The target is a glycosyltransferase 2-like domain-containing protein from Flavobacterium.

Target sequence: MLAIIIPYYKLTFFEATLQSLAAQTCQDFKVYIGDDASPENPAMLLEKYKGKFDFVYHRFATNLGGTSLTKQWERCITLSGNEEWLMILGDDDVLGRM

Starting antibody Fv, numbered sequentially along each chain: VH: QVQLVESGGGLVKPGGSLRLSCVSSGFTFSIFAMSWVRQAPGGGLEWVANIELDDNYKYYVDSVKGRFTSSRDNTKNSLFLQLNSLRAEDTGIYYCTRDGYGFDNWGQGTLVTVSS VL: DVVLTQSPLSLPVILGQPASISCRSSQSFLSSIDSGSLNWFQQRPGQSPRRLIYKLSDRASGVPERFSGSGSGTDFTLEISRVEAEDVGIYYCMQTLNAPYTFGQGTKVEIK

Predicted starting complex, target first:
């Protein structure tokens, strides 16, 4: 089981990221979306992908990524469960066919 | 197992100061945001302060801004809250909490009483 | 600030019967994703609060199946399917939709 950690801040390219996850024919993964206190709430976009793949979403109270992207990644990792593997996928990255 | 243990509460006169401590164990402290939540006499809960993974990113409710300072020492798995210029309305039980999808673990609390 | 209003504030219950606690928000949770920002805490007499339900409906570790959370928009509910004596205490809803995180005023559950 793979945990895919998405540190989220910007909507601009995020739908392409979500589309690439939904397009996977093997979905042995769970997605964890950590919102870096973005002024751009992704909830309506994420609603469109409910049921397309397994994901959870959490909005943090304060922005970290503006000065420490690594710390934003670290706290997003704490959202994941007991998956054997994890990877970071940016909110502007796409996942190729697996 | 996750443990959070608060200390440093006590009786103090208005205008006085206290320093609260929270020692943690059973998790990687340095990658979790931490909070202080207080409970007034009569039961109400209020999120008072938040500190992200280091001392650079902090939140305080308006009623304590400029009077309370949160800090952490990741090498000692410790969270601190400096309470200055205390007022009667600051009386309550102060809980150290770990932030995961909200306050996922709580200490036993430490009592702060501000009275003349 | 998001204001959470619980009802009832006092809830006498009968052992073995269902019980229900309402939490109403001053701001709408516009999507099902936003609704995952609603949580429930239990405080037994003489104890600190503990997390009961998070992400709207997920039970925290060690929480029995008789507890369930649901809701959307402005209206959220904690249900206890069959009340047990250990369920006595105060229940709080709490939101992480917007900072500052805020709590409802609490619902005191007592055996009648």
């Amino acid at each position: 089981m793979l945990a895919i950690i998405i540190p989220y801040y910007k909507l601009t390219f995020f739908e392409a990221t979500l589309q690439s996850l939904a397009a996977q024919t093997c979905q042995d993964f769970k997605v964890y979306i950590g919102d870096d206190a973005s002024p751009e709430n992704p909830a309506m976009l994420l609603e469109k992908y409910k049921g397309k793949f397994d994901f959870v979403y959490h909005r943090f109270a304060t922005n970290l990524g503006g000065t420490s992207l690594t710390k934003q990644w670290e706290r997003c990792i704490t959202l994941s469960g007991n998956e054997e593997w994890l990877m970071i996928l940016g909110d502007d990255d796409v996942l190729g066919r697996m | 197992q996750v443990q959070l243990v608060e200390s440093g509460g006590g009786l103090v006169k208005p205008g006085g100061s206290l320093r609260l401590s929270c020692v943690s164990s059973g998790f990687t402290f340095s990658i979790f945001a931490m909070s202080w939540v207080r409970q007034a006499p009569g039961g109400g809960l209020e999120w008072v302060a938040n500190i992200e993974l280091d001392d650079n990113y902090k939140y305080y409710v308006d009623s304590v801004k400029g009077r309370f300072t949160s800090s952490r020492d990741n090498t000692k798995n410790s969270l601190f809250l400096q309470l200055n210029s205390l007022r009667a309305e600051d009386t309550g039980i102060y809980y150290c909490t770990r932030d995961g999808y909200g306050f996922d673990n709580w200490g036993q609390g430490t009592l702060v009483t501000v009275s003349s | 600030d998001v204001v959470l209003t619980q009802s009832p504030l006092s809830l006498p219950v009968i052992l073995g019967q269902p019980a229900s606690i309402s939490c109403r928000s001053s701001q709408s949770f516009l999507s099902s994703i936003d609704s995952g920002s609603l949580n429930w805490f239990q405080q037994r007499p003489g104890q600190s609060p503990r997390r009961l339900i998070y992400k709207l409906s997920d039970r925290a570790s060690g929480v029995p199946e008789r507890f369930s959370g649901s809701g959307s928009g402005t209206d959220f509910t904690l249900e206890i399917s069959r009340v047990e004596a250990e369920d006595v205490g105060i229940y709080y809803c709490m939101q992480t939709l917007n900072a500052p995180y805020t709590f409802g005023q609490g619902t005191k559950v007592e055996i009648k």

All structures and effects described here were computed, not measured, with each effect resting on how a predicted interface was rated.

The first step, VH Leu53→Arg in CDR-H2, came out far behind the starting design in the prediction. The leucine had rested against target Lys71 and Arg75, whose long side chains offer a greasy surface below their charged tips. With arginine, the complex could not be modelled reliably. Repulsion from those positive neighbours is a plausible cause, and the leucine stayed.

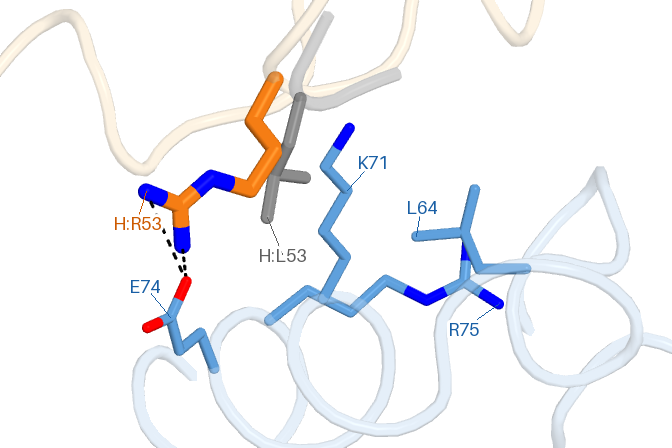
VH Leu53→Arg, with the old side chain in gray, the new one in orange, and target Leu64, Lys71, Glu74 and Arg75 in blue. The close-ups each come from a single predicted structure, whose polar contacts are dashed; the description keeps to bonds found in a majority of the models.

VH Gly100→His, in CDR-H3, gave stronger predicted binding. The glycine had made no consistent contact, whereas histidine lay against target Thr78 and hydrogen-bonded to its backbone. A ring with polar nitrogens can do both jobs at once, which probably explains the gain, even though some VL contacts with target Arg59 and Ala61 were lost. This design became the parent, the running best on which further mutations were made.

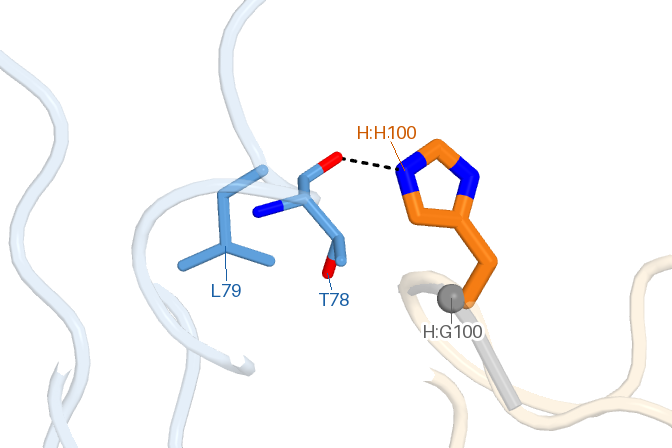
VH Gly100→His beside target Thr78 and Leu79.

VL Lys55→Trp, in CDR-L2, was a poorer predicted binder than the parent. The lysine had only grazed target Val56, and tryptophan made fuller contact with it. That looks like a sensible hydrophobic pairing, so the contacts do not explain the decline. The mutation was dropped.

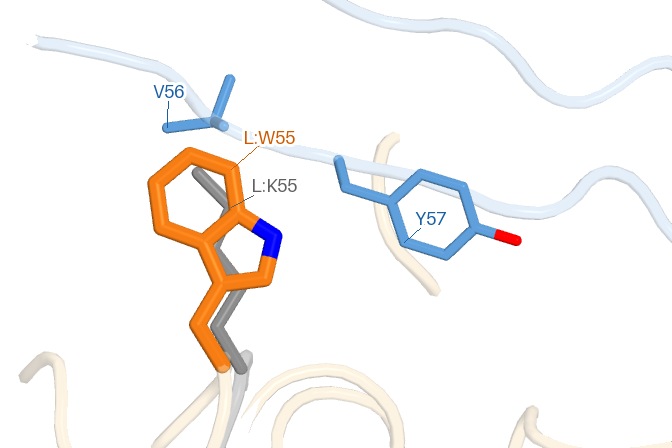
VL Lys55→Trp with target Val56 and Tyr57.

VL Ser31→Thr, in CDR-L1, was predicted to be neutral. Serine sat against target Ala43, and threonine kept that contact while also reaching Met44 in the same helix. There was apparently room for an extra methyl group but little reward for it, so the parent kept serine.

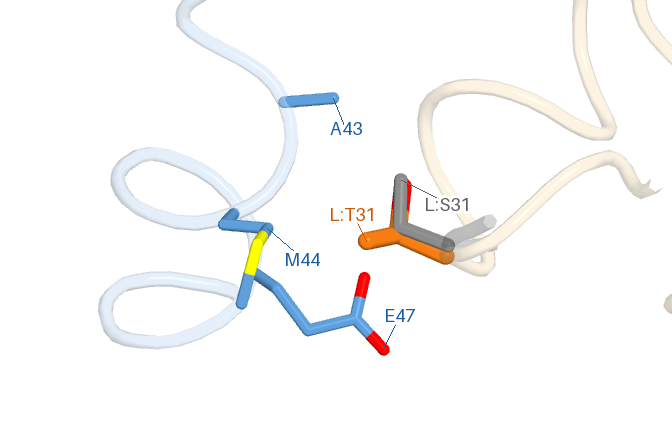
VL Ser31→Thr near target Ala43, Met44 and Glu47.

Predicted affinity was lower with VL Asp34→Arg, also in CDR-L1. Arginine preserved the aspartate's hydrogen bond to target Asn41 and added packing against Ala43 and Tyr57, but it brought a positive charge close to target Arg59. The neighbouring VL Ile33 also lost its hold on target Ala43 and Lys50. Repulsion and a disturbed loop may have outweighed the added packing, and the aspartate was retained.

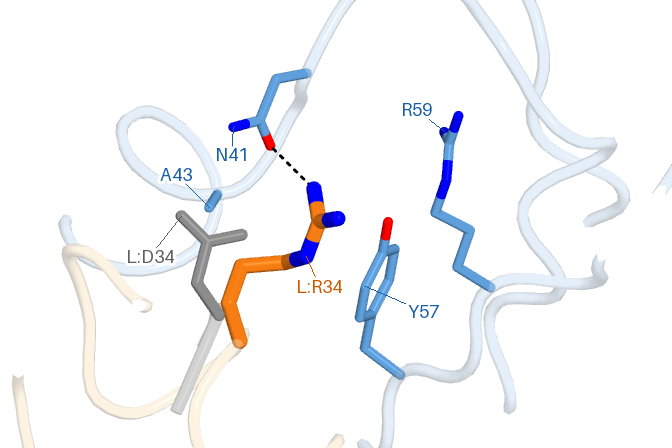
VL Asp34→Arg among target Asn41, Ala43, Tyr57 and Arg59.

The next step combined VL Lys55→Tyr with VL Tyr101→Met and came out behind in the prediction. At position 55, a faint contact with target Val56 gave way to an equally faint one with Tyr57. In CDR-L3, VL Tyr101 had lain against target Ala61 and hydrogen-bonded to its backbone, while methionine, lacking both ring and hydroxyl, found no stable partner. That loss is the more obvious suspect, but the two mutations were not separated. Neither was kept.

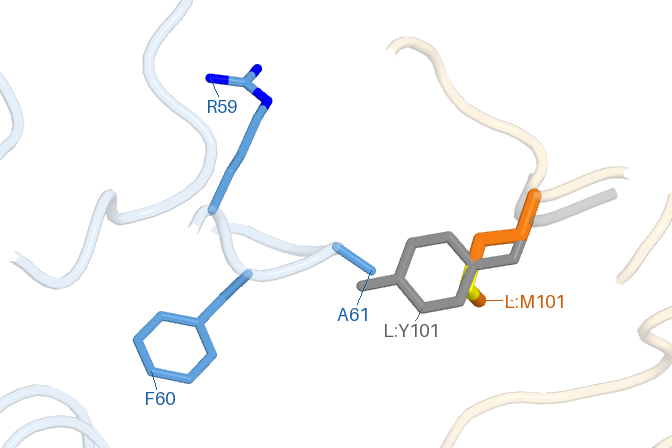
VL Tyr101→Met next to target Arg59, Phe60 and Ala61.

VL Thr96→Phe, in CDR-L3, left predicted binding essentially unchanged. Threonine had no consistent contact with the target, and phenylalanine reached target His58. The ring seemed to be tolerated without improving the fit, and the parent stayed as it was.

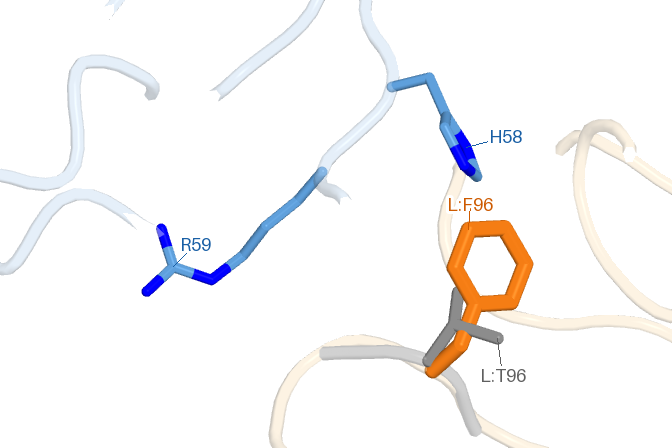
VL Thr96→Phe with target His58 and Arg59.

Pairing VH His100→Ser with VL Asp34→Arg was predicted to be strongly deleterious. No trustworthy binding mode emerged, so there were no new contacts to read. The pair removed the histidine that had engaged target Thr78 and brought back an arginine that had already fared poorly alone. Weakening two separate parts of the interface may have been too much, and both mutations were discarded.

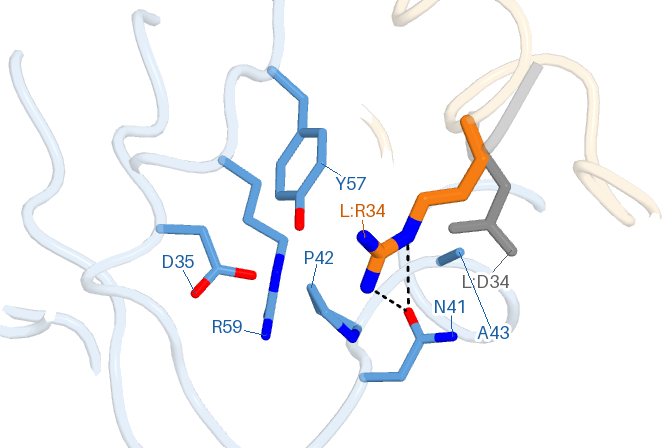
VL Asp34→Arg with target Asp35, Asn41, Pro42, Ala43, Tyr57 and Arg59.

VL Ser37→Leu, in CDR-L1, made a far better predicted binder. Serine had not engaged the target in any steady way, but leucine lay across the target strand at Tyr57, His58 and Arg59. Its branched hydrocarbon suits the rings and the aliphatic stretch of arginine found there.

The rest of the loop gained too: VL Leu30 met target Asn41, VL Ser31 hydrogen-bonded to the backbone of target Ala43, and VL Ile33 exchanged target Lys50 for Glu47. The leucine probably filled a gap and helped seat the whole loop. This design became the parent, carrying both VH His100 and VL Leu37.

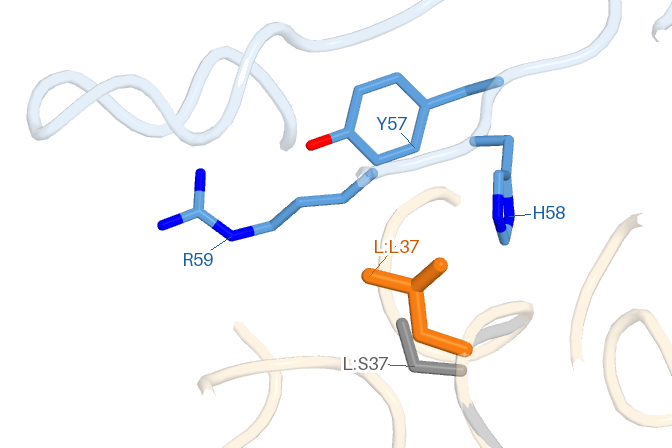
VL Ser37→Leu alongside target Tyr57, His58 and Arg59.

With VL Thr96→Gly, predicted affinity was much lower. In this parent the threonine just brushed target His58 and Arg59, and glycine brushed only Arg59, so little was lost directly. However, CDR-L1 gave up contacts with target Asn41, Ala43 and Glu47, and a new salt bridge from VL Asp34 to target Arg59 did not compensate. Since phenylalanine had been tolerated earlier, position 96 may simply need a side chain to support the surrounding loops. Threonine was kept.

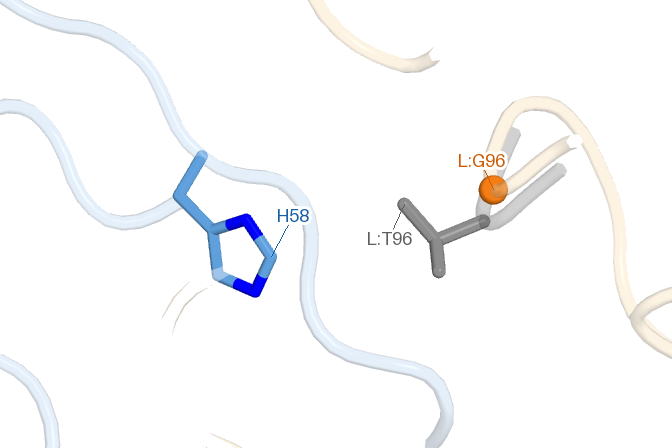
VL Thr96→Gly near target His58.

VH Glu52→Leu together with VL Ala99→Trp came out far behind in the prediction. The glutamate, in CDR-H2, had formed a salt bridge with target Arg75, hydrogen-bonded to Thr62 and leaned on Leu64, while the CDR-L3 alanine had only skimmed target Ala61. The double mutant could not be placed on the target with confidence. Leucine cannot make the glutamate's polar interactions, and tryptophan may have been too bulky, but the blame could not be divided. The parent was unchanged.

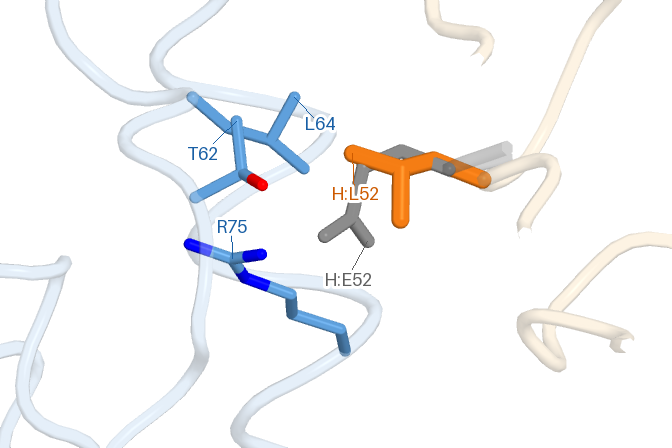
VH Glu52→Leu with target Thr62, Leu64 and Arg75.

Predicted binding was weaker when VL Leu30→Glu was combined with VL Tyr101→Trp. Glutamate still lay against target Asn41, though it put a charge where a hydrophobic side chain had been. Tryptophan covered target Phe60 as well as Ala61 but lacked the tyrosine's hydrogen bond to the Ala61 backbone. That bond had also vanished with methionine, which hints that it matters, although both replacements came with a second mutation. This pair was not carried forward.

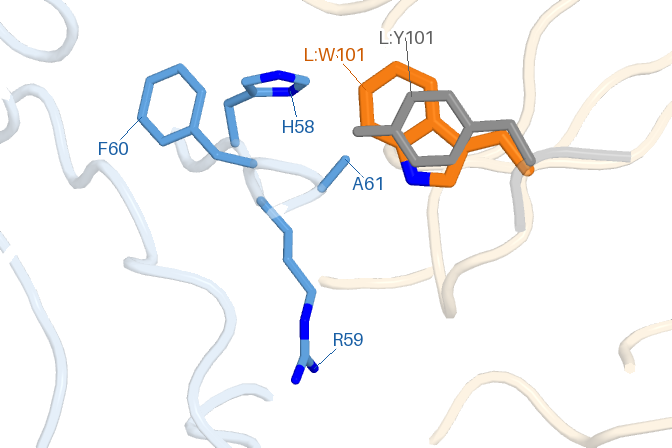
VL Tyr101→Trp beside target His58, Arg59, Phe60 and Ala61.

VH Asp99→Phe, in CDR-H3, was a much poorer predicted binder. The aspartate had hardly reached target His58, and phenylalanine pressed against it, so the contacts alone do not account for the drop. The aspartate, which was retained, may help shape CDR-H3, or the site may not suit a large nonpolar ring.

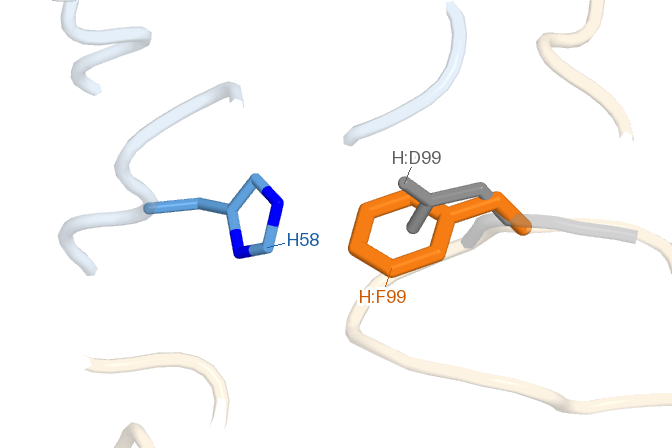
VH Asp99→Phe next to target His58.

VH His100→Ser, this time alone, was predicted to be strongly deleterious. Serine scarcely reached target Thr78 and lost the histidine's backbone hydrogen bond. Other contacts shifted as well: VH Glu52 lost its hydrogen bond to target Thr62, and CDR-L1 loosened at target Asn41 and Ala43, while VL Asp34 again paired with target Arg59. A small polar side chain appeared too short to anchor CDR-H3 here, so histidine stayed.

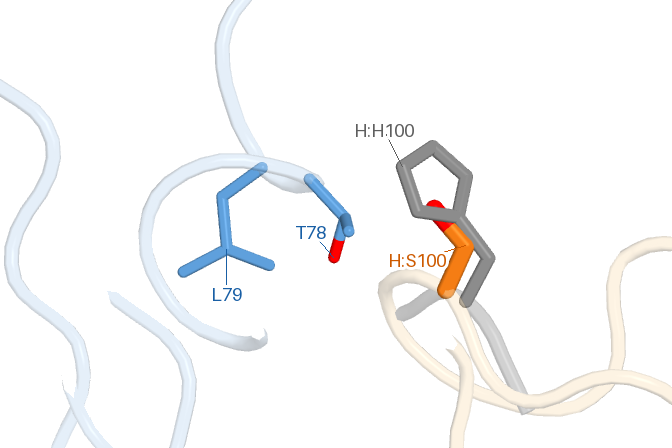
VH His100→Ser with target Thr78 and Leu79.

Predicted affinity was far lower with VH Gly102→Asp, further along CDR-H3. Both residues made only marginal contact with target His58. Elsewhere, the hydrogen bond from VH Glu52 to target Thr62 disappeared, as did CDR-L1 contacts with target Asn41 and Glu47, and the salt bridge from VL Asp34 to target Arg59 appeared once more. The loop may need glycine's small size or backbone freedom to sit properly. The mutation was rejected.

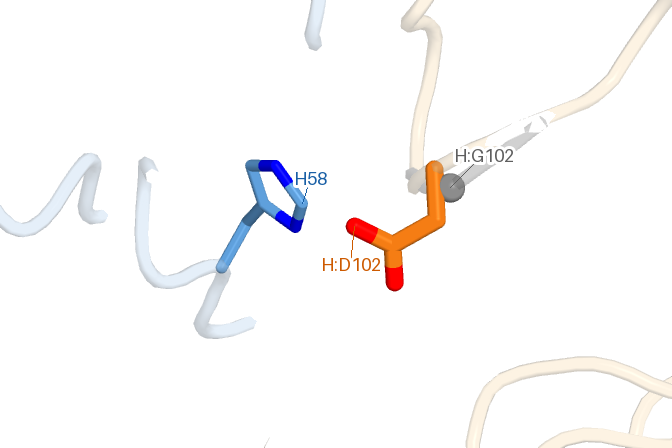
VH Gly102→Asp near target His58.

VH Tyr57→Asn combined with VL Lys55→Leu came out ahead in the prediction. In CDR-H2, asparagine kept the tyrosine's contact with target Leu64 and its hydrogen bond to Thr67, giving up only the packing against Thr67. A compact amide was apparently enough for this target loop. At VL position 55, lysine had by now settled against target Val56, whereas leucine only lightly touched target Tyr57. These contacts offer no clear reason for the gain, and neither mutation was tested alone. Both entered the parent.

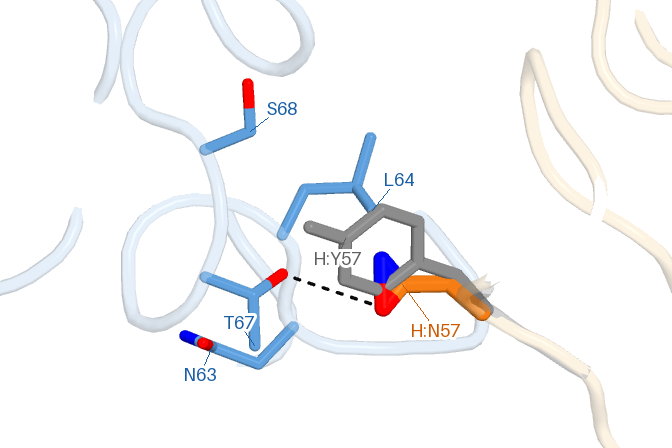
VH Tyr57→Asn among target Asn63, Leu64, Thr67 and Ser68.

VH His100→Leu gave much weaker predicted binding. Leucine rested on target Thr78 and Leu79, but its side chain could not hydrogen-bond to the Thr78 backbone, and VL Leu30 lost contact with target Asn41. Taken with the glycine and serine results, this suggests that the position needs both reach and a polar group. Histidine was retained.

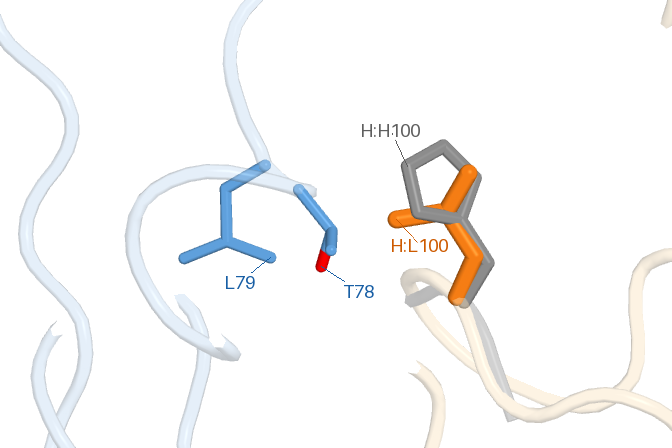
VH His100→Leu beside target Thr78 and Leu79.

The best design overall carried VH Tyr57→Asn, VH Gly100→His, VL Ser37→Leu and VL Lys55→Leu. It was a far better predicted binder than the starting antibody, and its interface was modelled with confidence.

Final design: VH: QVQLVESGGGLVKPGGSLRLSCVSSGFTFSIFAMSWVRQAPGGGLEWVANIELDDNNKYYVDSVKGRFTSSRDNTKNSLFLQLNSLRAEDTGIYYCTRDHYGFDNWGQGTLVTVSS VL: DVVLTQSPLSLPVILGQPASISCRSSQSFLSSIDSGLLNWFQQRPGQSPRRLIYLLSDRASGVPERFSGSGSGTDFTLEISRVEAEDVGIYYCMQTLNAPYTFGQGTKVEIK

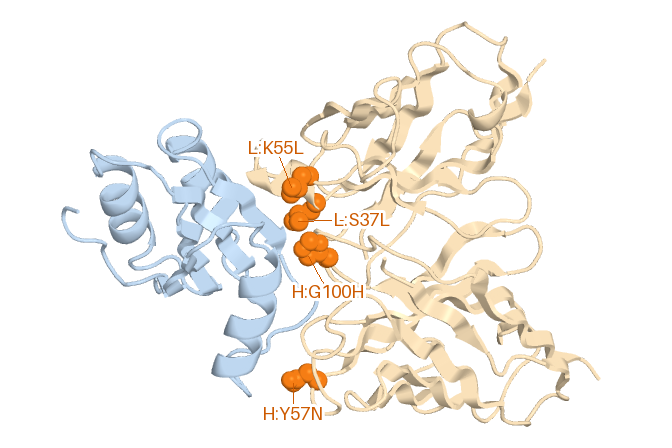
The whole final complex, with the target in pale blue, the antibody in pale orange and the side chains that differ from the start as orange spheres.

For this target, the predictions favor a hydrophobic side chain at VL 37 to cover the target strand from Tyr57 to Arg59, and histidine at VH 100 to both pack against target Thr78 and hydrogen-bond to its backbone. Against the target's basic Lys71 and Arg75, they favor leucine at VH 53, flanked by the salt-bridging VH Glu52 and Asp54. Asparagine at VH 57 was favored as a pair with leucine at VL 55.

Other modelled contacts persisted from start to finish, though most were not probed individually. VH Tyr101 covered target Val56, His58 and Leu79, and VL Tyr101 hydrogen-bonded to the backbone of target Ala61. In CDR-L1, VL Ile33 supplied hydrophobic contact with target Leu46, Phe55 and Tyr57, while VL Ser32 and Asp34 supplied hydrogen bonds to target Glu47, Lys50 and Asn41.

The predictions disfavor arginine at VH 53 or VL 34, where positive target residues lie close, and large aromatics at VL 55. They also argue for keeping VH Asp99, VH Gly102 and a side chain at VL 96, despite how little these touch the target. Extra contact alone was a poor guide, since several mutations added packing with no predicted benefit, or at a cost.